# An antibody interface on a Pacificimonas signalling protein

The target comes from a sensor histidine kinase/response regulator of Pacificimonas. Its binding site spans helices, strands and loops, and the binder is an antibody Fv.

Target sequence: MRVLFIEDDDLNRRIVEDMLRVGGADMVGASDAGEGLRIFGEDRFDVVLVDLRMPAVDGFETMKRIRQWDDERRNVPLIVVTADTGERIDDECRAAGADAILLKPVAMRELFEVIADLVVSNPRPPAPPAA

Starting design: VH: EVQLVESGGGLVQPGGSLRLSCAASGFTLSDFNMHWVRQAPGKGLEWVAYIFAGTGRTYYADSVKGRFTISADTSKNTAYLQMNSLRAEDTAVYYCARGPAGPRPRGQNLGYWGQGTLVTVSS VL: DIQMTQSPSSLSASVGDRVTITCRASQSIVRWLAWYQQKPGKAPKLLIYSASRLRSGVPSRFSGSRSGTDFTLTISSLQPEDFATYYCQQNHQFPLTFGQGTKVEIK

A model of the two together, with the target as the first chain:
């Protein structure tokens, strides 16, 4: 299981990395959207975690760019990690392409339940029609 | 302000057809999933179908598959339910409802509903 | 298909009572469960989503919880306006399915 986490806060990246390591997943961290999108283009990931609040390019725009990728990577499971709450935020995240939203502070069991569901049990169907 | 207004219900004979409309305002239809949910008189809620107008993706309950077609016209910000080969058990109030974007069922929380339109299938 | 079994099918309670409604999924739905309130002649209203997250504008006396495949809606102090039928709904997989409903009547 390979995970990309795009998060500008070093402590938050380390906390999530430690959780993923305990569960046997391998994480690559990116400190901003630009680095995250470059890494995403150079490698393959089973899931991408994205923080909403980042300087310059935020998590919404990051997800929109991922969903417009020119190959099958555009269908990667996207999980938002955020402190923001409410139905409006949920709607905006999903409109940008998110598959799930996790609230900070992230609970390890919830993180693995959601990843397992999105990656293993119910993978994202491809976008119709002709890509 | 988000609003959904259903229309097109009425009395129809078994085997007949009706087309329901769900006129949406306060949001862009192509950014959300639109669902139809029905409720037979005195009964519970039954999910019928959804469409994501942005891609045209649809899914139907087994009870209506092959007889009902959900569609959307983004230029009119309106979703439709074409109901063919109607049966007595299709008698219900039909609601349209809005859910978040995305192709997956996960988190399809129906936050906004119309007032419903009554379809009566009786000879 | 995932079946959602609600209990009780109806209950009577007094203003101020704590009311608990249970919904059981026939298989794991993780947290993908919503609760709706419906008053006679009206459309359903979303109260709780993701098992326990309260929708904006819904009174804090409403709460939701999960234990495995068992989900609970609690009204901590029943008010006269809470007379309604309550539905759970799984949104883990298609077809989306509702419980059969729980009618709450005020004594």
């Amino acid at each position: 299981m390979r995970v990309l986490f795009i998060e500008d806060d070093d402590l938050n990246r380390r906390i999530v990395e430690d959780m993923l390591r305990v569960g046997g997943a391998d994480m690559v961290g990116a400190s901003d959207a630009g680095e995250g999108l470059r890494i995403f283009g150079e490698d393959r990931f089973d899931v991408v975690l994205v923080d909403l609040r980042m300087p310059a390019v935020d998590g919404f725009e990051t997800m929109k760019r991922i969903r417009q990728w020119d190959d099958e990577r555009r269908n990667v499971p996207l999980i938002v990690v955020t402190a923001d709450t409410g139905e409006r935020i949920d709607d905006e995240c999903r409109a940008a392409g998110a598959d799930a939203i996790l609230l900070k502070p992230v609970a390890m069991r919830e993180l693995f339940e959601v990843i397992a569901d999105l990656v293993v049990s119910n993978p994202r169907p491809p976008a119709p029609p002709a890509a | 302000e988000v609003q959904l207004v259903e229309s097109g219900g009425g009395l129809v004979q078994p085997g007949g057809s009706l087309r329901l409309s769900c006129a949406a305002s306060g949001f862009t239809l192509s950014d959300f999933n639109m669902h139809w949910v029905r409720q037979a008189p005195g009964k519970g809620l039954e999910w019928v179908a959804y469409i994501f107008a942005g891609t045209g993706r649809t899914y139907y309950a087994d009870s209506v598959k092959g007889r009902f077609t959900i569609s959307a016209d983004t230029s009119k910000n309106t979703a439709y339910l074409q109901m063919n080969s109607l049966r007595a058990e299709d008698t219900a109030v039909y609601y349209c409802a809005r859910g978040p974007a995305g192709p997956r069922p996960r988190g399809q929380n129906l936050g906004y509903w119309g007032q419903g339109t009554l379809v009566t299938v009786s000879s | 298909d995932i079946q959602m079994t609600q209990s009780p099918s109806s209950l009577s309670a007094s203003v101020g009572d704590r009311v608990t409604i249970t919904c059981r999924a026939s298989q794991s739905i993780v947290r993908w469960l919503a609760w709706y309130q419906q008053k006679p002649g009206k459309a359903p209203k979303l109260l709780i989503y993701s098992a326990s997250r309260l929708r904006s504008g819904v009174p804090s006396r409403f709460s939701g919880s999960r234990s495995g495949t068992d989900f609970t809606l609690t009204i901590s102090s029943l008010q006269p306006e809470d007379f309604a039928t309550y539905y759970c709904q799984q949104n883990h997989q298609f077809p989306l399915t509702f419980g059969q409903g729980t009618k709450v009547e005020i004594k």

The prefixes H: and L: mark the binder's heavy and light chains, each numbered sequentially; unprefixed residues are the target's. All structures and binding changes here are computed, not measured in the lab. Each mutant is compared with its parent, the best design so far, and its swaps are kept only where stated.

## Around the target's acidic residues

L:Val30 rests against Glu113 and Asp117. Is it true that swapping L:Val30 to Met would impair recognition of the target?

Result: True, recognition is predicted to suffer. The mutant cannot be placed reliably on the target, perhaps because methionine is too long for this spot.

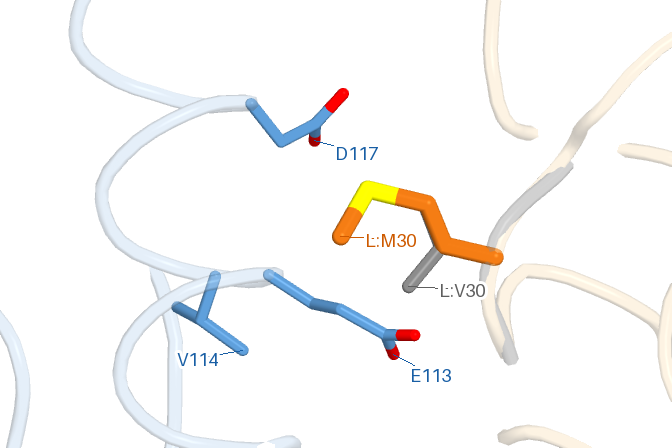
L:Val30 to Met is shown with the old side chain gray, the new one orange, and target residues Glu113, Val114 and Asp117 blue. Each close-up shows one of several predicted models, with close polar atoms joined by dashes; the text goes by what most predictions agree on, which may be fewer bonds.

H:Arg57 lies against Pro125 and Pro128 and hydrogen-bonds to the Pro126 backbone, while H:Arg98 forms a salt bridge with Asp91. Does binding survive H:Arg57 to Leu plus H:Arg98 to His intact?

Result: No, predicted binding weakens. The binder's placement becomes uncertain. Leucine cannot make that hydrogen bond and histidine is mostly neutral, so either swap could be responsible.

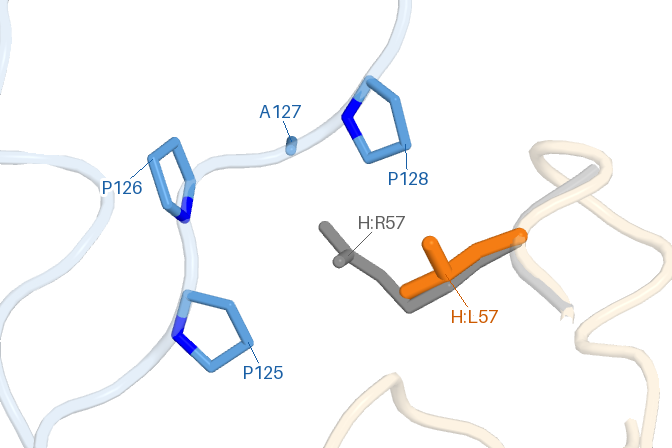
H:Arg57 to Leu is overlaid on the parent's pose near Pro125, Pro126 and Pro128.

H:Arg104 pairs with Asp99 and contacts Leu118, Asn122 and the like-charged Arg124; H:Arg106 pairs with Asp117 and contacts Arg94 and Leu118. Which tag fits H:Arg104 to Trp with H:Arg106 to Gln: better, worse or tie?

Result: Worse, by prediction. No dependable arrangement emerges, plausibly because both salt bridges are removed or the bulky tryptophan fits poorly.

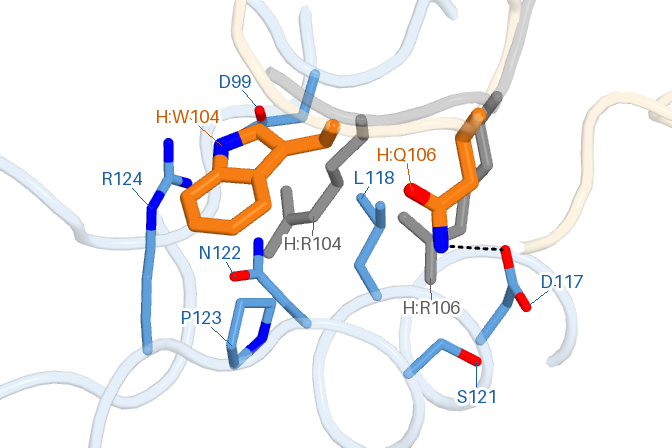
H:Arg104 to Trp and H:Arg106 to Gln appear with Asp99, Asp117, Leu118 and Arg124.

L:Arg31 pairs with Glu110 and hydrogen-bonds to the Ile101 backbone, and H:Arg98 holds Asp91. Does H:Arg98 to Asn with L:Arg31 to Asn bring stronger binding than the parent's?

Result: No, modelled binding weakens. The new contacts are uncertain, though short, neutral asparagine cannot replace either charge pair.

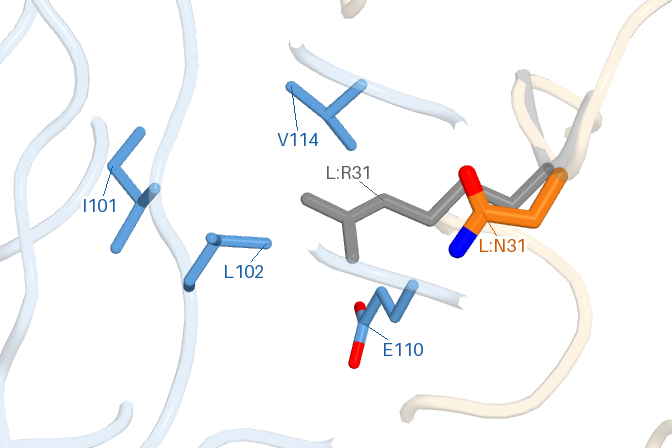
L:Arg31 to Asn is overlaid on the parent's pose beside Ile101, Glu110 and Val114.

H:Tyr112, in CDR-H3, only grazes Glu87. What happens to binding on swapping H:Tyr112 to Glu?

Result: Predicted binding stays about level, and the parent is retained. The glutamate finds no lasting contact, while L:Arg55 gains packing against Glu87. The tyrosine apparently contributes little in this parent.

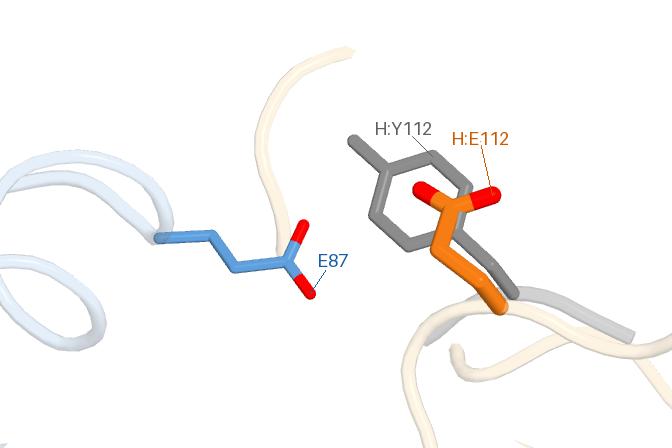
H:Tyr112 to Glu is shown with Glu87.

## CDR-L1, CDR-L2 and CDR-H1

L:Arg31 engages Glu110 and Ile101, while L:Arg53 leans on Leu103. Is L:Arg31 to Ile together with L:Arg53 to Val likely to hurt the interaction?

Result: No, it is predicted to help greatly, and this mutant becomes the parent. L:Ile31 packs against Glu110 and Val114, and L:Val53 keeps the Leu103 contact, although H:Arg106 leaves Leu118. Branched hydrophobic side chains probably suit Val114 and Leu103 better than arginines, which are costly to remove from water. Neither swap can be credited alone.

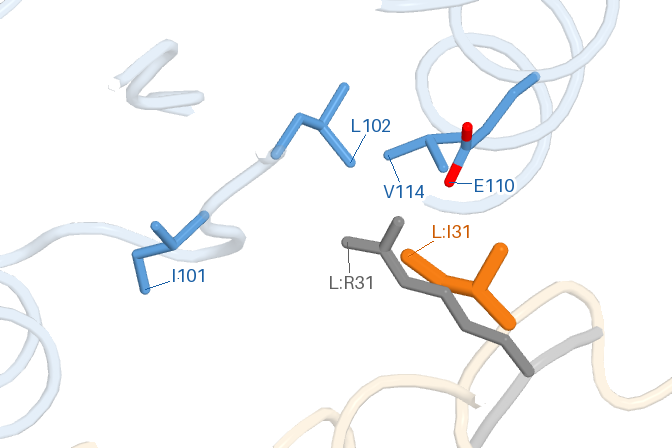
L:Arg31 to Ile appears with Ile101, Leu102, Glu110 and Val114.

H:Phe32 sits against Asp91. Is it true that H:Phe32 to Arg would impair recognition?

Result: Not true; predicted recognition improves, and the swap is kept. H:Arg32 forms a salt bridge with Asp91, whose negative charge likely prefers a positive partner to a nonpolar ring. L:Trp32 also trades its Ala100 contact and Asp117 hydrogen bond for packing against Val114 and Asp117.

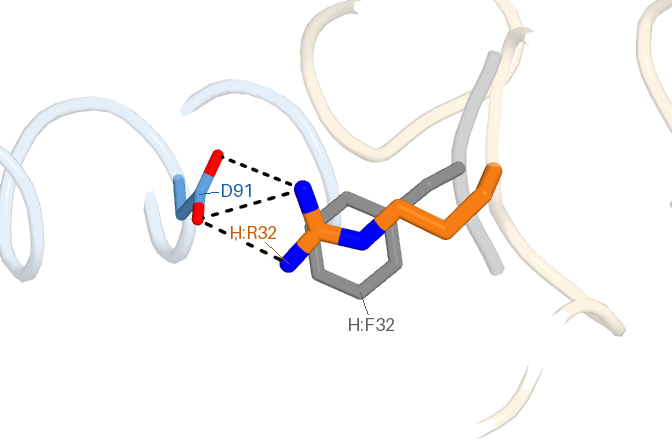
H:Phe32 to Arg is shown beside Asp91.

H:Asn109 just brushes Arg94, and L:Ile31 touches Glu110 and Val114. Does binding come through H:Asn109 to Ser plus L:Ile31 to Ala intact?

Result: No, computed binding weakens sharply. Neither new residue keeps a steady hold on the target. Alanine is probably too short to reach Val114, though the serine may share the blame.

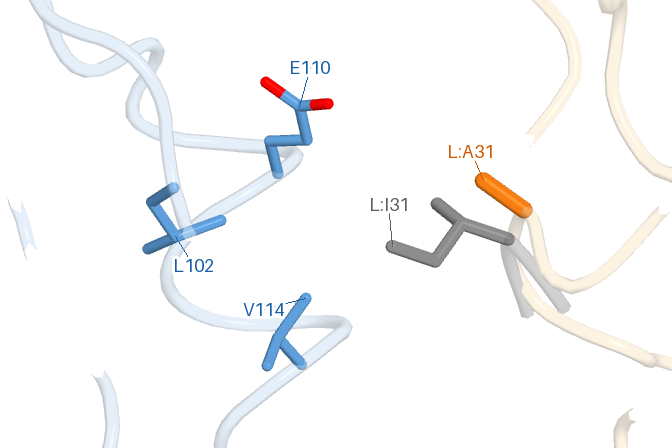
L:Ile31 to Ala appears with Leu102, Glu110 and Val114.

## CDR-H3 and the surrounding contacts

H:Gly107 scarcely meets Arg94, while framework residue L:Tyr49 hydrogen-bonds to the Thr85 backbone. Is H:Gly107 to Glu with L:Tyr49 to Leu better, worse or a tie?

Result: Far worse, by prediction. H:Glu107 gains a salt bridge and a backbone hydrogen bond with Arg94, and L:Leu49 meets Asp90, but the binder shifts. These new contacts do not explain the drop; losing glycine's flexibility or tyrosine's hydrogen bond might.

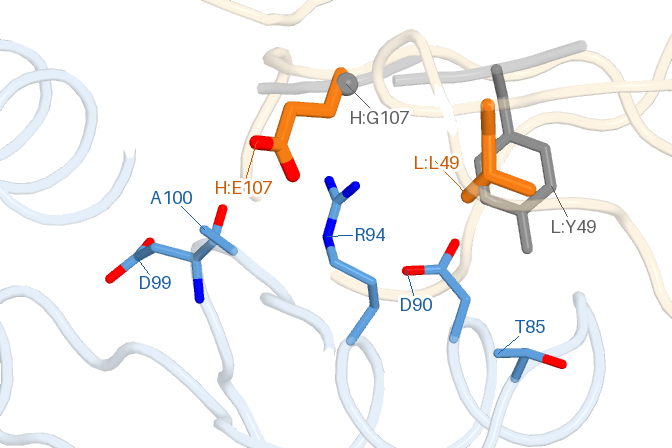
H:Gly107 to Glu and L:Tyr49 to Leu are shown with Thr85, Asp90 and Arg94.

In this parent, H:Arg98 bridges both Glu87 and Asp91, and L:Arg55 also pairs with Glu87. Does H:Arg98 to Lys with L:Arg55 to His strengthen binding?

Result: No, binding is expected to weaken. H:Lys98 holds only Asp91, L:His55 has no stable partner, and the pose moves. Losing the salt bridges to Glu87 is a likely cause; arginine's broad charged group spans neighbouring acids more readily than lysine's tip.

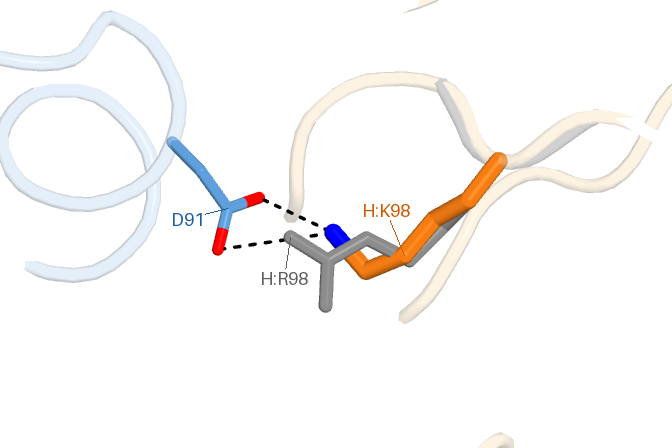
H:Arg98 to Lys appears beside Asp91, with the parent overlaid on the mutant's pose.

H:Gly102 lightly touches Arg94 and Ala95, and H:Gly107 skims Arg94. What happens to binding with H:Gly102 to Tyr and H:Gly107 to Ala?

Result: Predicted binding falls steeply. No trustworthy pose is found. The loop may need glycine's backbone freedom, or may lack room for added side chains.

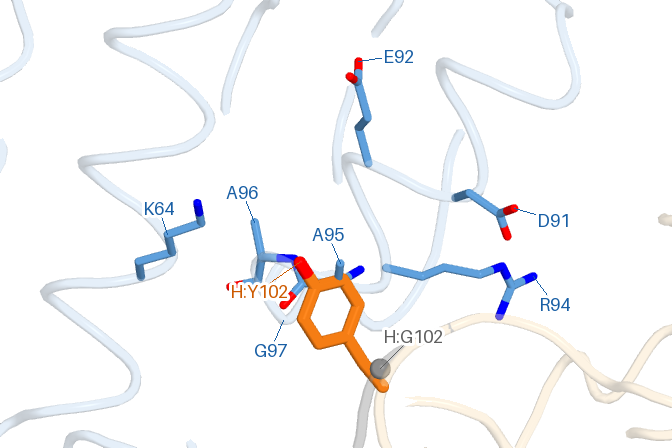
H:Gly102 to Tyr is overlaid on the parent's pose near Asp91, Arg94 and Ala95.

H:Arg32 pairs with Asp91, while H:Ala101 nestles against Asp91 and Ala95 and makes a backbone hydrogen bond to Asp91. Is H:Arg32 to Phe plus H:Ala101 to Gly likely to hurt the interaction?

Result: Yes, it is predicted to hurt. H:Phe32 makes no lasting contact, and H:Gly101 merely grazes Arg94. This fits the earlier benefit of H:Arg32, and losing alanine's packing may add to the cost.

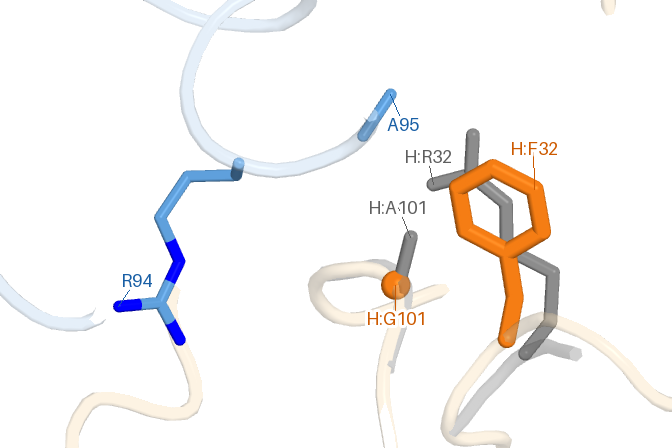
H:Ala101 to Gly and H:Arg32 to Phe appear with Arg94 and Ala95, the parent overlaid on the mutant's pose.

H:Pro100 rests on Arg94. H:Arg104 still pairs with Asp99, but now contacts Gly97, the Asn75 backbone and the like-charged Arg67. Is it true that H:Pro100 to Ser with H:Arg104 to Met would impair recognition?

Result: Not true; modelled recognition improves, and both swaps are kept. H:Ser100 stays on Arg94. H:Met104 makes a backbone hydrogen bond to Arg94 and packs against Arg94, Asp99, Pro123 and Arg124. Methionine may relieve charge repulsion while fitting more flexibly than the tryptophan tried earlier, but serine's share is unknown.

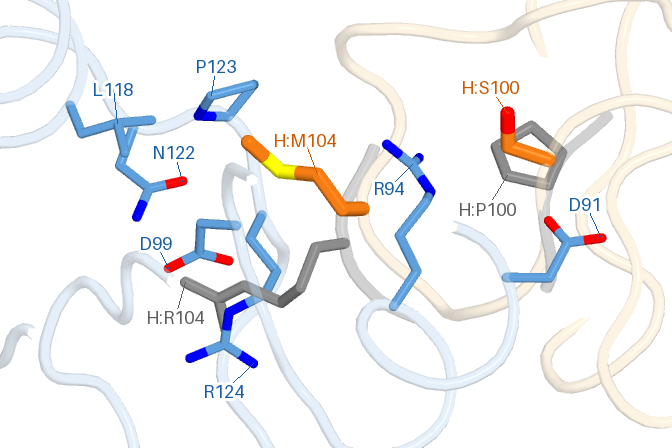
H:Arg104 to Met and H:Pro100 to Ser are shown with Arg94, Asp99, Pro123 and Arg124.

L:Trp32 lies against Val114 and Asp117, and L:Val53 against Leu103. Does binding survive L:Trp32 to Phe plus L:Val53 to Pro intact?

Result: No, predicted binding weakens. L:Pro53 still meets Leu103, but L:Phe32 hardly reaches Asp117. The smaller ring probably covers the helix less well, and proline may also strain its loop.

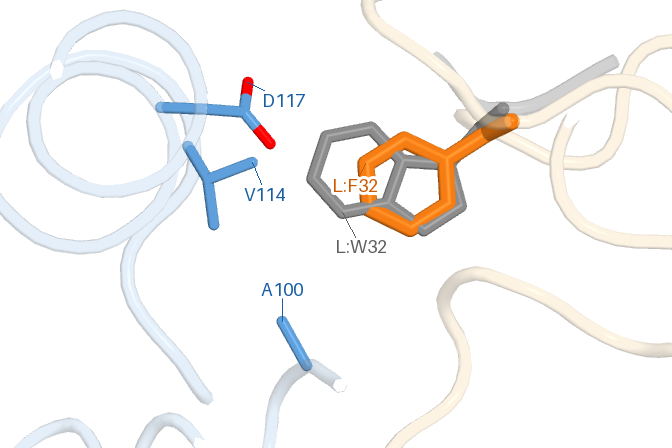
L:Trp32 to Phe appears with Ala100, Val114 and Asp117.

## The whole interface

The best design carries L:Arg31 to Ile, L:Arg53 to Val, H:Phe32 to Arg, H:Pro100 to Ser and H:Arg104 to Met. It is predicted to bind far better than the starting design, with a confidently modelled interface.

Final design: VH: EVQLVESGGGLVQPGGSLRLSCAASGFTLSDRNMHWVRQAPGKGLEWVAYIFAGTGRTYYADSVKGRFTISADTSKNTAYLQMNSLRAEDTAVYYCARGSAGPMPRGQNLGYWGQGTLVTVSS VL: DIQMTQSPSSLSASVGDRVTITCRASQSIVIWLAWYQQKPGKAPKLLIYSASVLRSGVPSRFSGSRSGTDFTLTISSLQPEDFATYYCQQNHQFPLTFGQGTKVEIK

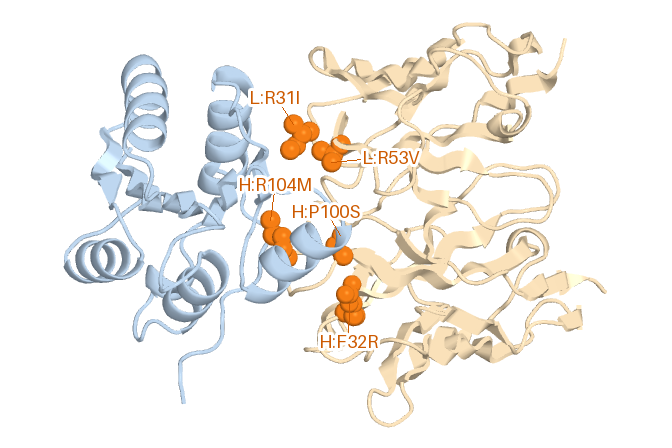
The final complex shows the target in pale blue, the binder in pale orange and the changed side chains as orange spheres.

The predictions favor arginines facing several of the target's acids: H:Arg32 and H:Arg98 at Asp91, L:Arg55 at Glu87, and H:Arg106 at Asp117. L:Arg66 pairs with Glu113 too, though it is never varied. Around Val114 and Leu103 they favor hydrophobic packing, from branched L:Val30, L:Ile31 and L:Val53 and the broad ring of L:Trp32. Near Arg94 and Arg124 they favor flexible, neutral H:Met104, accompanied by H:Ser100.

They disfavor lengthening L:Val30 to methionine, shrinking L:Ile31 or L:Trp32, leaving Glu87 or Asp91 short of positive partners, and replacing H:Gly102 or H:Gly107. Most of these lessons come from paired swaps, so the overall pattern is firmer than any single residue's role.